The site on this probable molybdenum cofactor guanylyltransferase from Exiguobacterium poses a problem of charge and flexibility. It is rich in arginines, whose long, mobile side chains lie among glycine-containing loops and small hydrophobic patches, so a binder must accommodate positive charge while replacing the water around exposed polar groups. The binder is an antibody Fv, and numbering is sequential along each chain. All structures, and all judgments of whether binding rises, falls or holds, are computed rather than measured.

Target: MIGIVLAGGRSRRFGSPKWQARYQGASFEERARQTLVSTTTAQWSVVPAGMVTDDYQLEDTFEWRGMGPLAGIVTVMRQKPDDWYAVCACDTPLLPSEVYERLALERDGRPVVAVADDRLHPLIALYPRSMLPRFEDALRRGERAVMPHVAAATIVTFDERDWFKNVNTPSEYAAVLRKEVD

Starting design: VH: EVQLVESGGGLVQPGRSLRLSCTASGFTFSDSYMSWVRQAPGKGLEWVAEIAIKSSDYHTEYAESVKGRFTISRDDSKSIVYLQMNSLRTEDTALYYCTRFIDYYKVEEYGEEEGDSVWGKGTTVTVSS VL: DIQMTQSPSSVSASVGDRVTITCRASQSIRYELNWYQQKPGKAPKLLIYAANTLQSGVPSRFSGSGSGTDFTLTISSLQPEDFASYFCQQDYSTILTFGGGTKVEME

In silico complex, binder last:
Amino acid sequence: MIGIVLAGGRSRRFGSPKWQARYQGASFEERARQTLVSTTTAQWSVVPAGMVTDDYQLEDTFEWRGMGPLAGIVTVMRQKPDDWYAVCACDTPLLPSEVYERLALERDGRPVVAVADDRLHPLIALYPRSMLPRFEDALRRGERAVMPHVAAATIVTFDERDWFKNVNTPSEYAAVLRKEVD
Amino acid sequence: EVQLVESGGGLVQPGRSLRLSCTASGFTFSDSYMSWVRQAPGKGLEWVAEIAIKSSDYHTEYAESVKGRFTISRDDSKSIVYLQMNSLRTEDTALYYCTRFIDYYKVEEYGEEEGDSVWGKGTTVTVSS
Amino acid sequence: DIQMTQSPSSVSASVGDRVTITCRASQSIRYELNWYQQKPGKAPKLLIYAANTLQSGVPSRFSGSGSGTDFTLTISSLQPEDFASYFCQQDYSTILTFGGGTKVEME
């Protein structure tokens, strides 16, 4: 299974590139890569165009550049063939590898999606390569959202709500840093 | 259908208090930052306050013009956001909109119903002696 | 607070005209700028987010450009329904601010 780190998103209200923000001595990108290591044979980061600095980093394909996380998933699926892909966005820096270990146990040919606090997390999920044509068709129609593609997904529910905290704003980042001190 | 419906506006004297309510429907309210924006008669838009979600400890931000006088709060079980307005002044006279600003991460992850910009019709507050 | 300076404050134009509205931030806001349209008696409507991304259902005659401090909204061929007020808004900071508005009027 190949890991996909989505680091190409816009950093709304964050004031700097979110994927480079640090927590416990690692960037959000580095933490996402570490979270995927136990279940994947390789981890590929999709970064903003022109910001590739390392061999494990890719930028979106030209035809769908700037079309969000779905375009990032397609980029890796096209360039790095495997049967399954584990997706992690950079905005959940507290996410442990145990989440992906539990998701991987439930693979049955459908996408496998994490749920916490009754919320689906389509970017904390496993996708089979068989979905690639569907994703490409959606992008050709200008449909960027990932959520429509997980309507029939296998669900894994987590009680550990704190693992799934999103960090998209300075106030959210400050809240995570306060808990680190504790 | 995604909707925001404001209520609680009215005519009040300077120095008095008023509480605005905004009822939300058609989206996952507990996952959305909520804001109040006001528009004085014939004037532009002024952001007033914002309240975050539970995962950020319901953090609040205020415009300097209302800080210390206004309090934003929310009740996720009822899908309601409130604006408590104390020590009202004549310059607080405006149409008050409840709004969810665009969250383009949510648009790209969950779709437009969860992440698009949404505005209510507003509720009028008039502060006059 | 990040000040948003919008110009012109008003413009008189005819149907079919190209209209350009500018917005300047007091510091870099990267690409975190939104454009709204407001018709009399109505709530604002988002047209463009993240400087240049057209909101779903917004006609392609609307376009946005710019990054850093200087941003532009362009209406390539003004239509009768485009006579309205337009506002820029930054969401770079946790303290949100709007531009002063531009009223687009007939003639």

Each mutant is compared with the template, the best design up to that point.

## Mutant 1: heavy-chain S55Y

Heavy-chain S55Y is predicted to improve binding greatly. The serine in CDR-H2 only grazes target K165, whereas the tyrosine lies against K165, E172 and V176. Its larger ring probably covers surface that serine cannot reach. This mutant becomes the template.

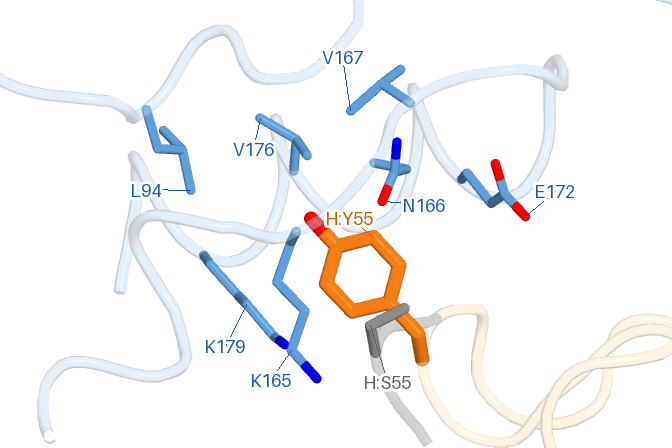
Heavy-chain S55Y, with the old side chain gray, the new one orange, and target residues including K165, E172 and V176 blue. Here and below, any dashes link polar atoms that lie close in one sampled model; a bond that most other predictions lack is treated as absent in the text.

## Mutant 2: light-chain T94K

Light-chain T94K comes out far behind in the prediction. The CDR-L3 threonine rests on target P170, while lysine makes only glancing contact with R12, R13 and P170. The Fv shifts, and heavy-chain Y33 loses its hydrogen bonds to target T169 and E172. New contacts elsewhere apparently fail to compensate in this background.

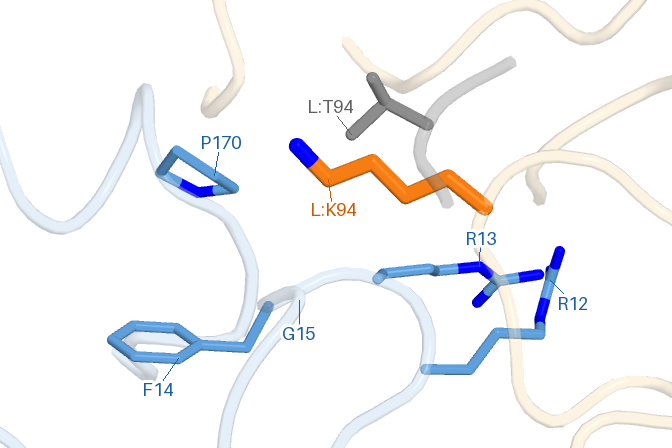
Light-chain T94K beside target R12, R13 and P170.

## Mutant 3: heavy-chain Y105E

Heavy-chain Y105E is predicted to be neutral. The CDR-H3 tyrosine hydrogen-bonds to the target backbone from R10 to R12 and contacts R10, K18 and N168. Glutamate keeps the R10 bond and forms a salt bridge with K18, but sits near the negatively charged target D91. Gains and losses plausibly cancel, and the template is unchanged.

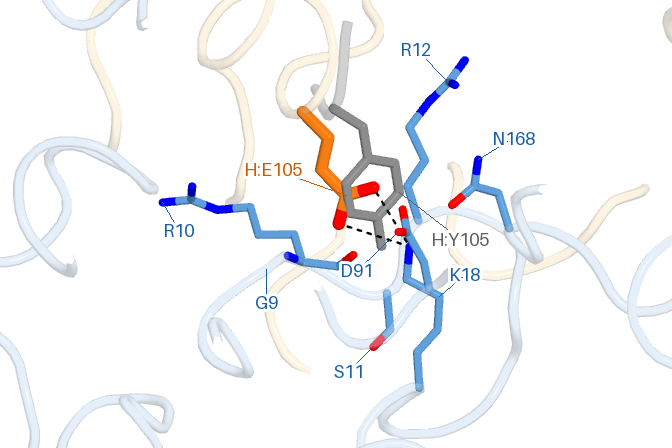
Heavy-chain Y105E among target R10, K18, D91 and N168.

## Mutant 4: light-chain E32V

Light-chain E32V is predicted to be strongly deleterious. The CDR-L1 glutamate accepts a hydrogen bond from the backbone of target R13, which a valine side chain cannot do. That loss may matter, but the mutant cannot be placed reliably on the target, so its contacts are unknown.

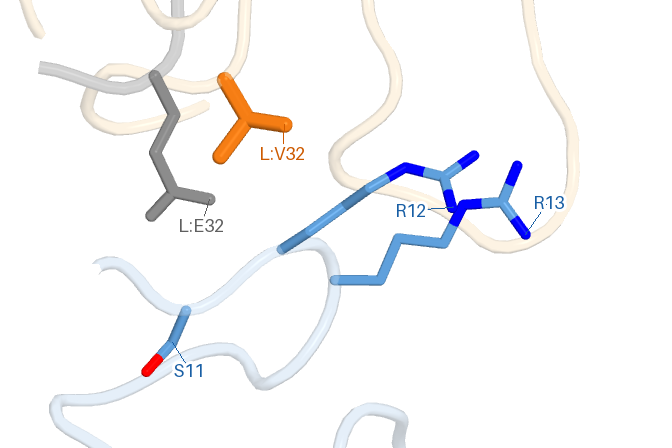
Light-chain E32V with target S11, R12 and R13.

## Mutant 5: heavy-chain Y110S, light-chain T53D/S93Y

Combining heavy-chain Y110S with light-chain T53D/S93Y is predicted to destabilize the complex severely. In CDR-H3, Y110 lies against target R119, P122 and M147 and hydrogen-bonds to R119 and the L120 backbone, whereas serine scarcely reaches the target. Light-chain D53 loses the threonine's hydrogen bond to target R10, light-chain Y93 gains contact with target G15, and the Fv moves. Removal of the heavy-chain ring is a plausible cause, although no mutation is isolated.

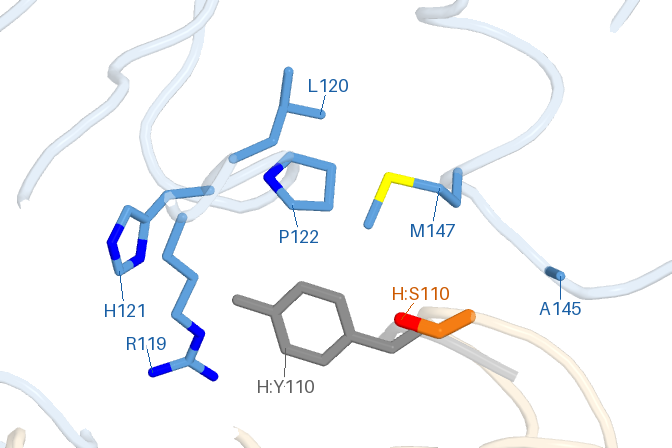
Heavy-chain Y110S beside target R119, L120, P122 and M147.

## Mutant 6: heavy-chain E108P

Heavy-chain E108P is predicted to impair binding sharply. This CDR-H3 glutamate sits against target G68 and P69 and shares a main-chain hydrogen bond with V146. Proline lacks an amide hydrogen and restricts backbone geometry, so it may distort the segment, though no dependable bound structure is available to confirm this.

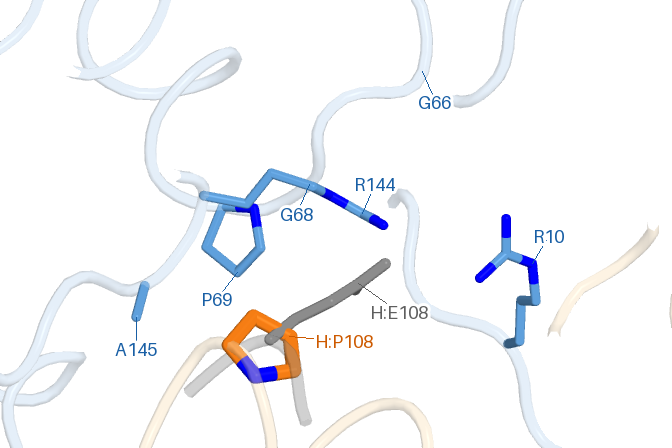
Heavy-chain E108P with target G68, P69 and R144.

## Mutant 7: light-chain A50Y

Light-chain A50Y leaves predicted binding about the same and is not retained. Either residue at this CDR-L2 position contacts target R10. With tyrosine, light-chain R30 and Y31 lose contacts, suggesting that the ring brings no net gain.

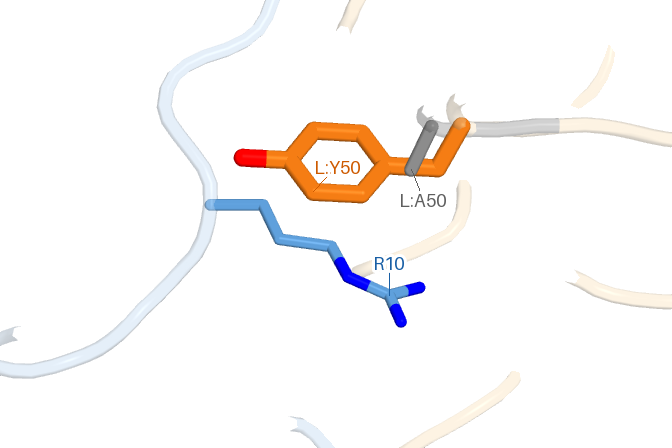
Light-chain A50Y next to target R10.

## Mutant 8: light-chain S93G

In the prediction, light-chain S93G falls far behind the template. Serine and glycine alike only brush target R13 from CDR-L3, so local contacts do not explain the result. Light-chain R30 loses its contacts with target S11 and S16, and added loop flexibility may contribute.

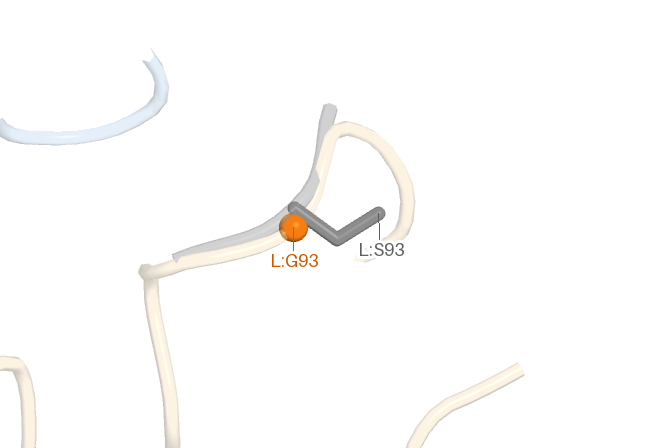
Light-chain S93G, with no target residue near enough to be drawn.

## Mutant 9: heavy-chain Y104L/Y105E, light-chain T94K

Together, heavy-chain Y104L/Y105E and light-chain T94K are predicted to be beneficial. Heavy-chain L104 preserves contact with target R10, and E105 trades the tyrosine's packing and hydrogen bonds for a salt bridge to target K18. Light-chain K94 only skims the target. The Fv shifts: heavy-chain Y33 leaves target T169 and E172 for R13, heavy-chain E50 pairs with target R12, and heavy-chain Y55 hydrogen-bonds to the target N166 backbone.

Alone, T94K is predicted to be strongly deleterious and Y105E neutral, while Y104L is untested. The gain can therefore be assigned only to the combination, which becomes the template.

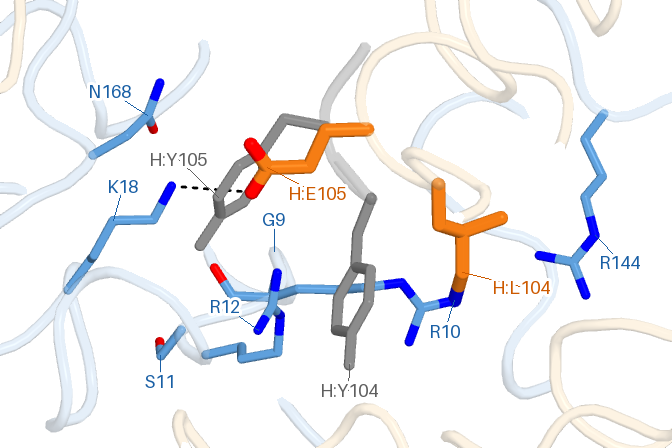
Heavy-chain Y104L/Y105E with target R10, K18 and N168.

## Mutant 10: heavy-chain S56Y

Heavy-chain S56Y is predicted to destabilize the complex markedly. In CDR-H2, S56 hydrogen-bonds to target E172 and, through its backbone, to S171. Tyrosine gives up both bonds, instead resting on E172 and bonding to N168. Target R13 also switches its salt bridge from heavy-chain D103 to E50. The ring may be too bulky for the close polar fit that serine makes.

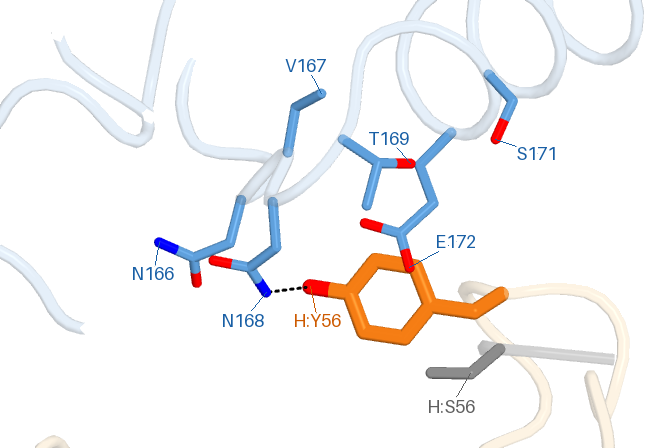
Heavy-chain S56Y near target N168, S171 and E172.

## Mutant 11: heavy-chain Y55R/S56T/E108T

Heavy-chain Y55R/S56T/E108T is predicted to be highly deleterious. R55 gains a salt bridge to target E172 but loses the bond to the N166 backbone. T56 contacts target T169 in place of the serine's hydrogen bonds. T108 keeps the main-chain bond to target V146 but lacks the salt bridge that glutamate makes with R144 in this template. Any of these losses could contribute.

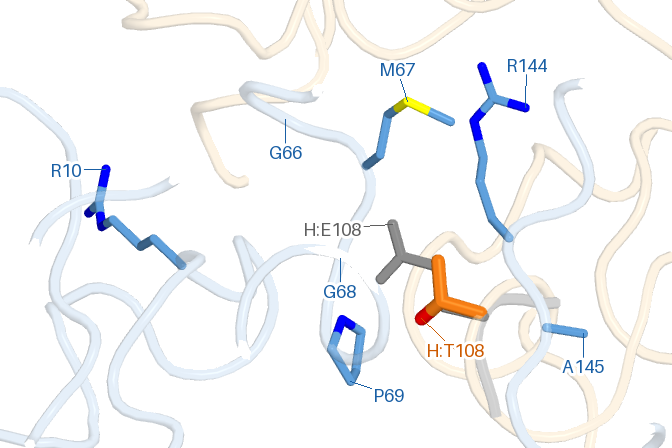
Heavy-chain E108T beside target G68, P69 and R144.

## Mutant 12: heavy-chain E108Q

Heavy-chain E108Q is predicted to impair binding. Glutamine retains the contacts with target G68, P69 and R144 and the main-chain bond to V146, but cannot form the salt bridge. Target R144 also loses contact with light-chain Y49 and gains a hydrogen bond to light-chain N52. Since glutamine and glutamate are similar in shape, charge is the likely difference.

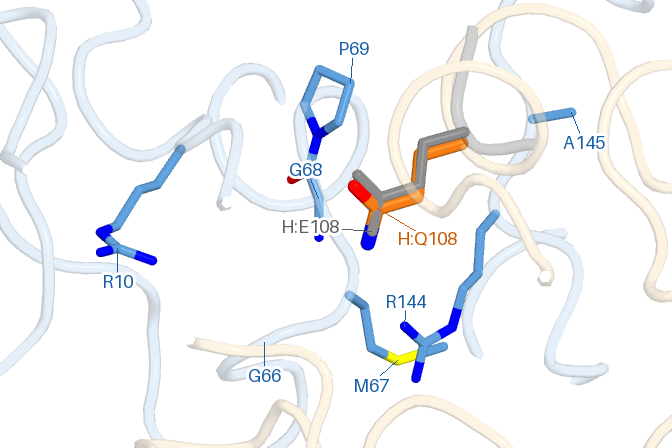
Heavy-chain E108Q among target G68, P69, R144 and A145.

## Mutant 13: heavy-chain L104T

Heavy-chain L104T comes out ahead in the prediction and becomes the template. Both residues lie against target R10, and elsewhere light-chain R30 gains a hydrogen bond to the target G8 backbone. A smaller, more polar residue may let the neighboring loops settle, but the direct contacts do not explain the gain.

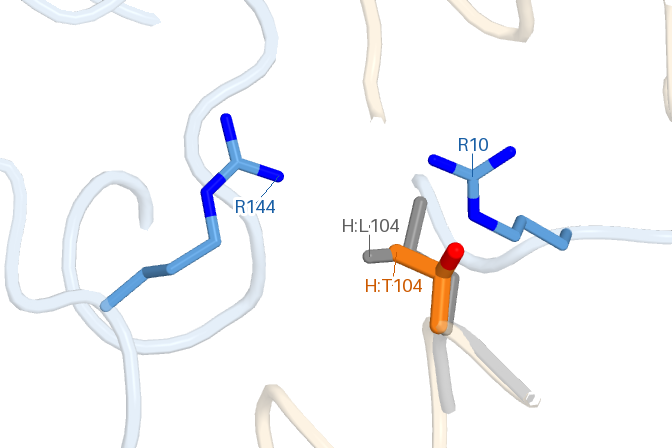
Heavy-chain L104T with target R10 and R144.

## Mutant 14: heavy-chain Y55S/T104E, light-chain K94I

Heavy-chain Y55S/T104E with light-chain K94I is predicted to impair binding greatly. Heavy-chain S55 hydrogen-bonds to target E172 but no longer to the N166 backbone, heavy-chain E104 adds a salt bridge to target R10, and light-chain I94 makes no persistent contact. Light-chain R30, Y31 and T53 lose contacts as well. The individual effects cannot be separated, but an extra salt bridge evidently does not guarantee a better prediction.

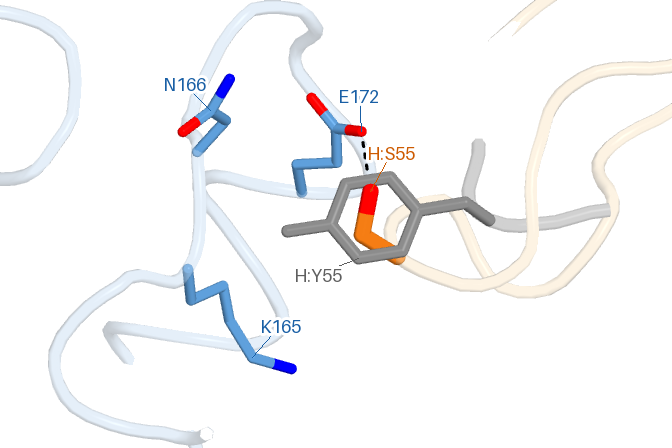
Heavy-chain Y55S near target K165, N166 and E172.

## What the predictions favor

The best design is mutant 13, which is predicted to bind far better than the start. It differs from the start by heavy-chain S55Y/Y104T/Y105E and light-chain T94K.

Final design: VH: EVQLVESGGGLVQPGRSLRLSCTASGFTFSDSYMSWVRQAPGKGLEWVAEIAIKYSDYHTEYAESVKGRFTISRDDSKSIVYLQMNSLRTEDTALYYCTRFIDTEKVEEYGEEEGDSVWGKGTTVTVSS VL: DIQMTQSPSSVSASVGDRVTITCRASQSIRYELNWYQQKPGKAPKLLIYAANTLQSGVPSRFSGSGSGTDFTLTISSLQPEDFASYFCQQDYSKILTFGGGTKVEME

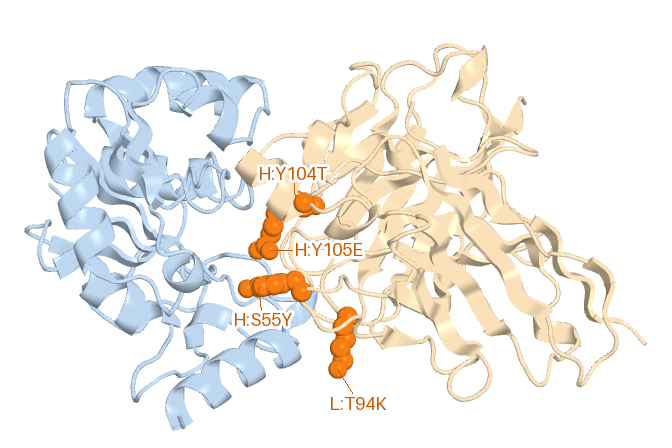
The final complex, with the target pale blue, the binder pale orange, and side chains that differ from the start as orange spheres.

The predictions favor an acidic CDR-H3 that also engages the target backbone. Heavy-chain E108 and E109 make main-chain bonds to the target V146–M147 segment, and glutamate is preferred at 108, where it pairs with target R144. Heavy-chain D103 and E50 and light-chain E32 pair with target R13, R12 and R10, respectively. Heavy-chain Y110 covers target P122 and M147, although its replacement is tested only in combination. Beside target R10, threonine is favored over leucine at heavy-chain 104, while 105 accepts tyrosine or glutamate. In CDR-H2, the preferred arrangement is a tyrosine at 55 next to a small hydrogen-bonding serine at 56.

The predictions disfavor proline or loss of charge at heavy-chain 108, a bulky ring at heavy-chain 56, valine at light-chain 32 and glycine at light-chain 93. Lysine at light-chain 94 fares well only alongside the changes at heavy-chain 104 and 105, so these positions are best treated as a set.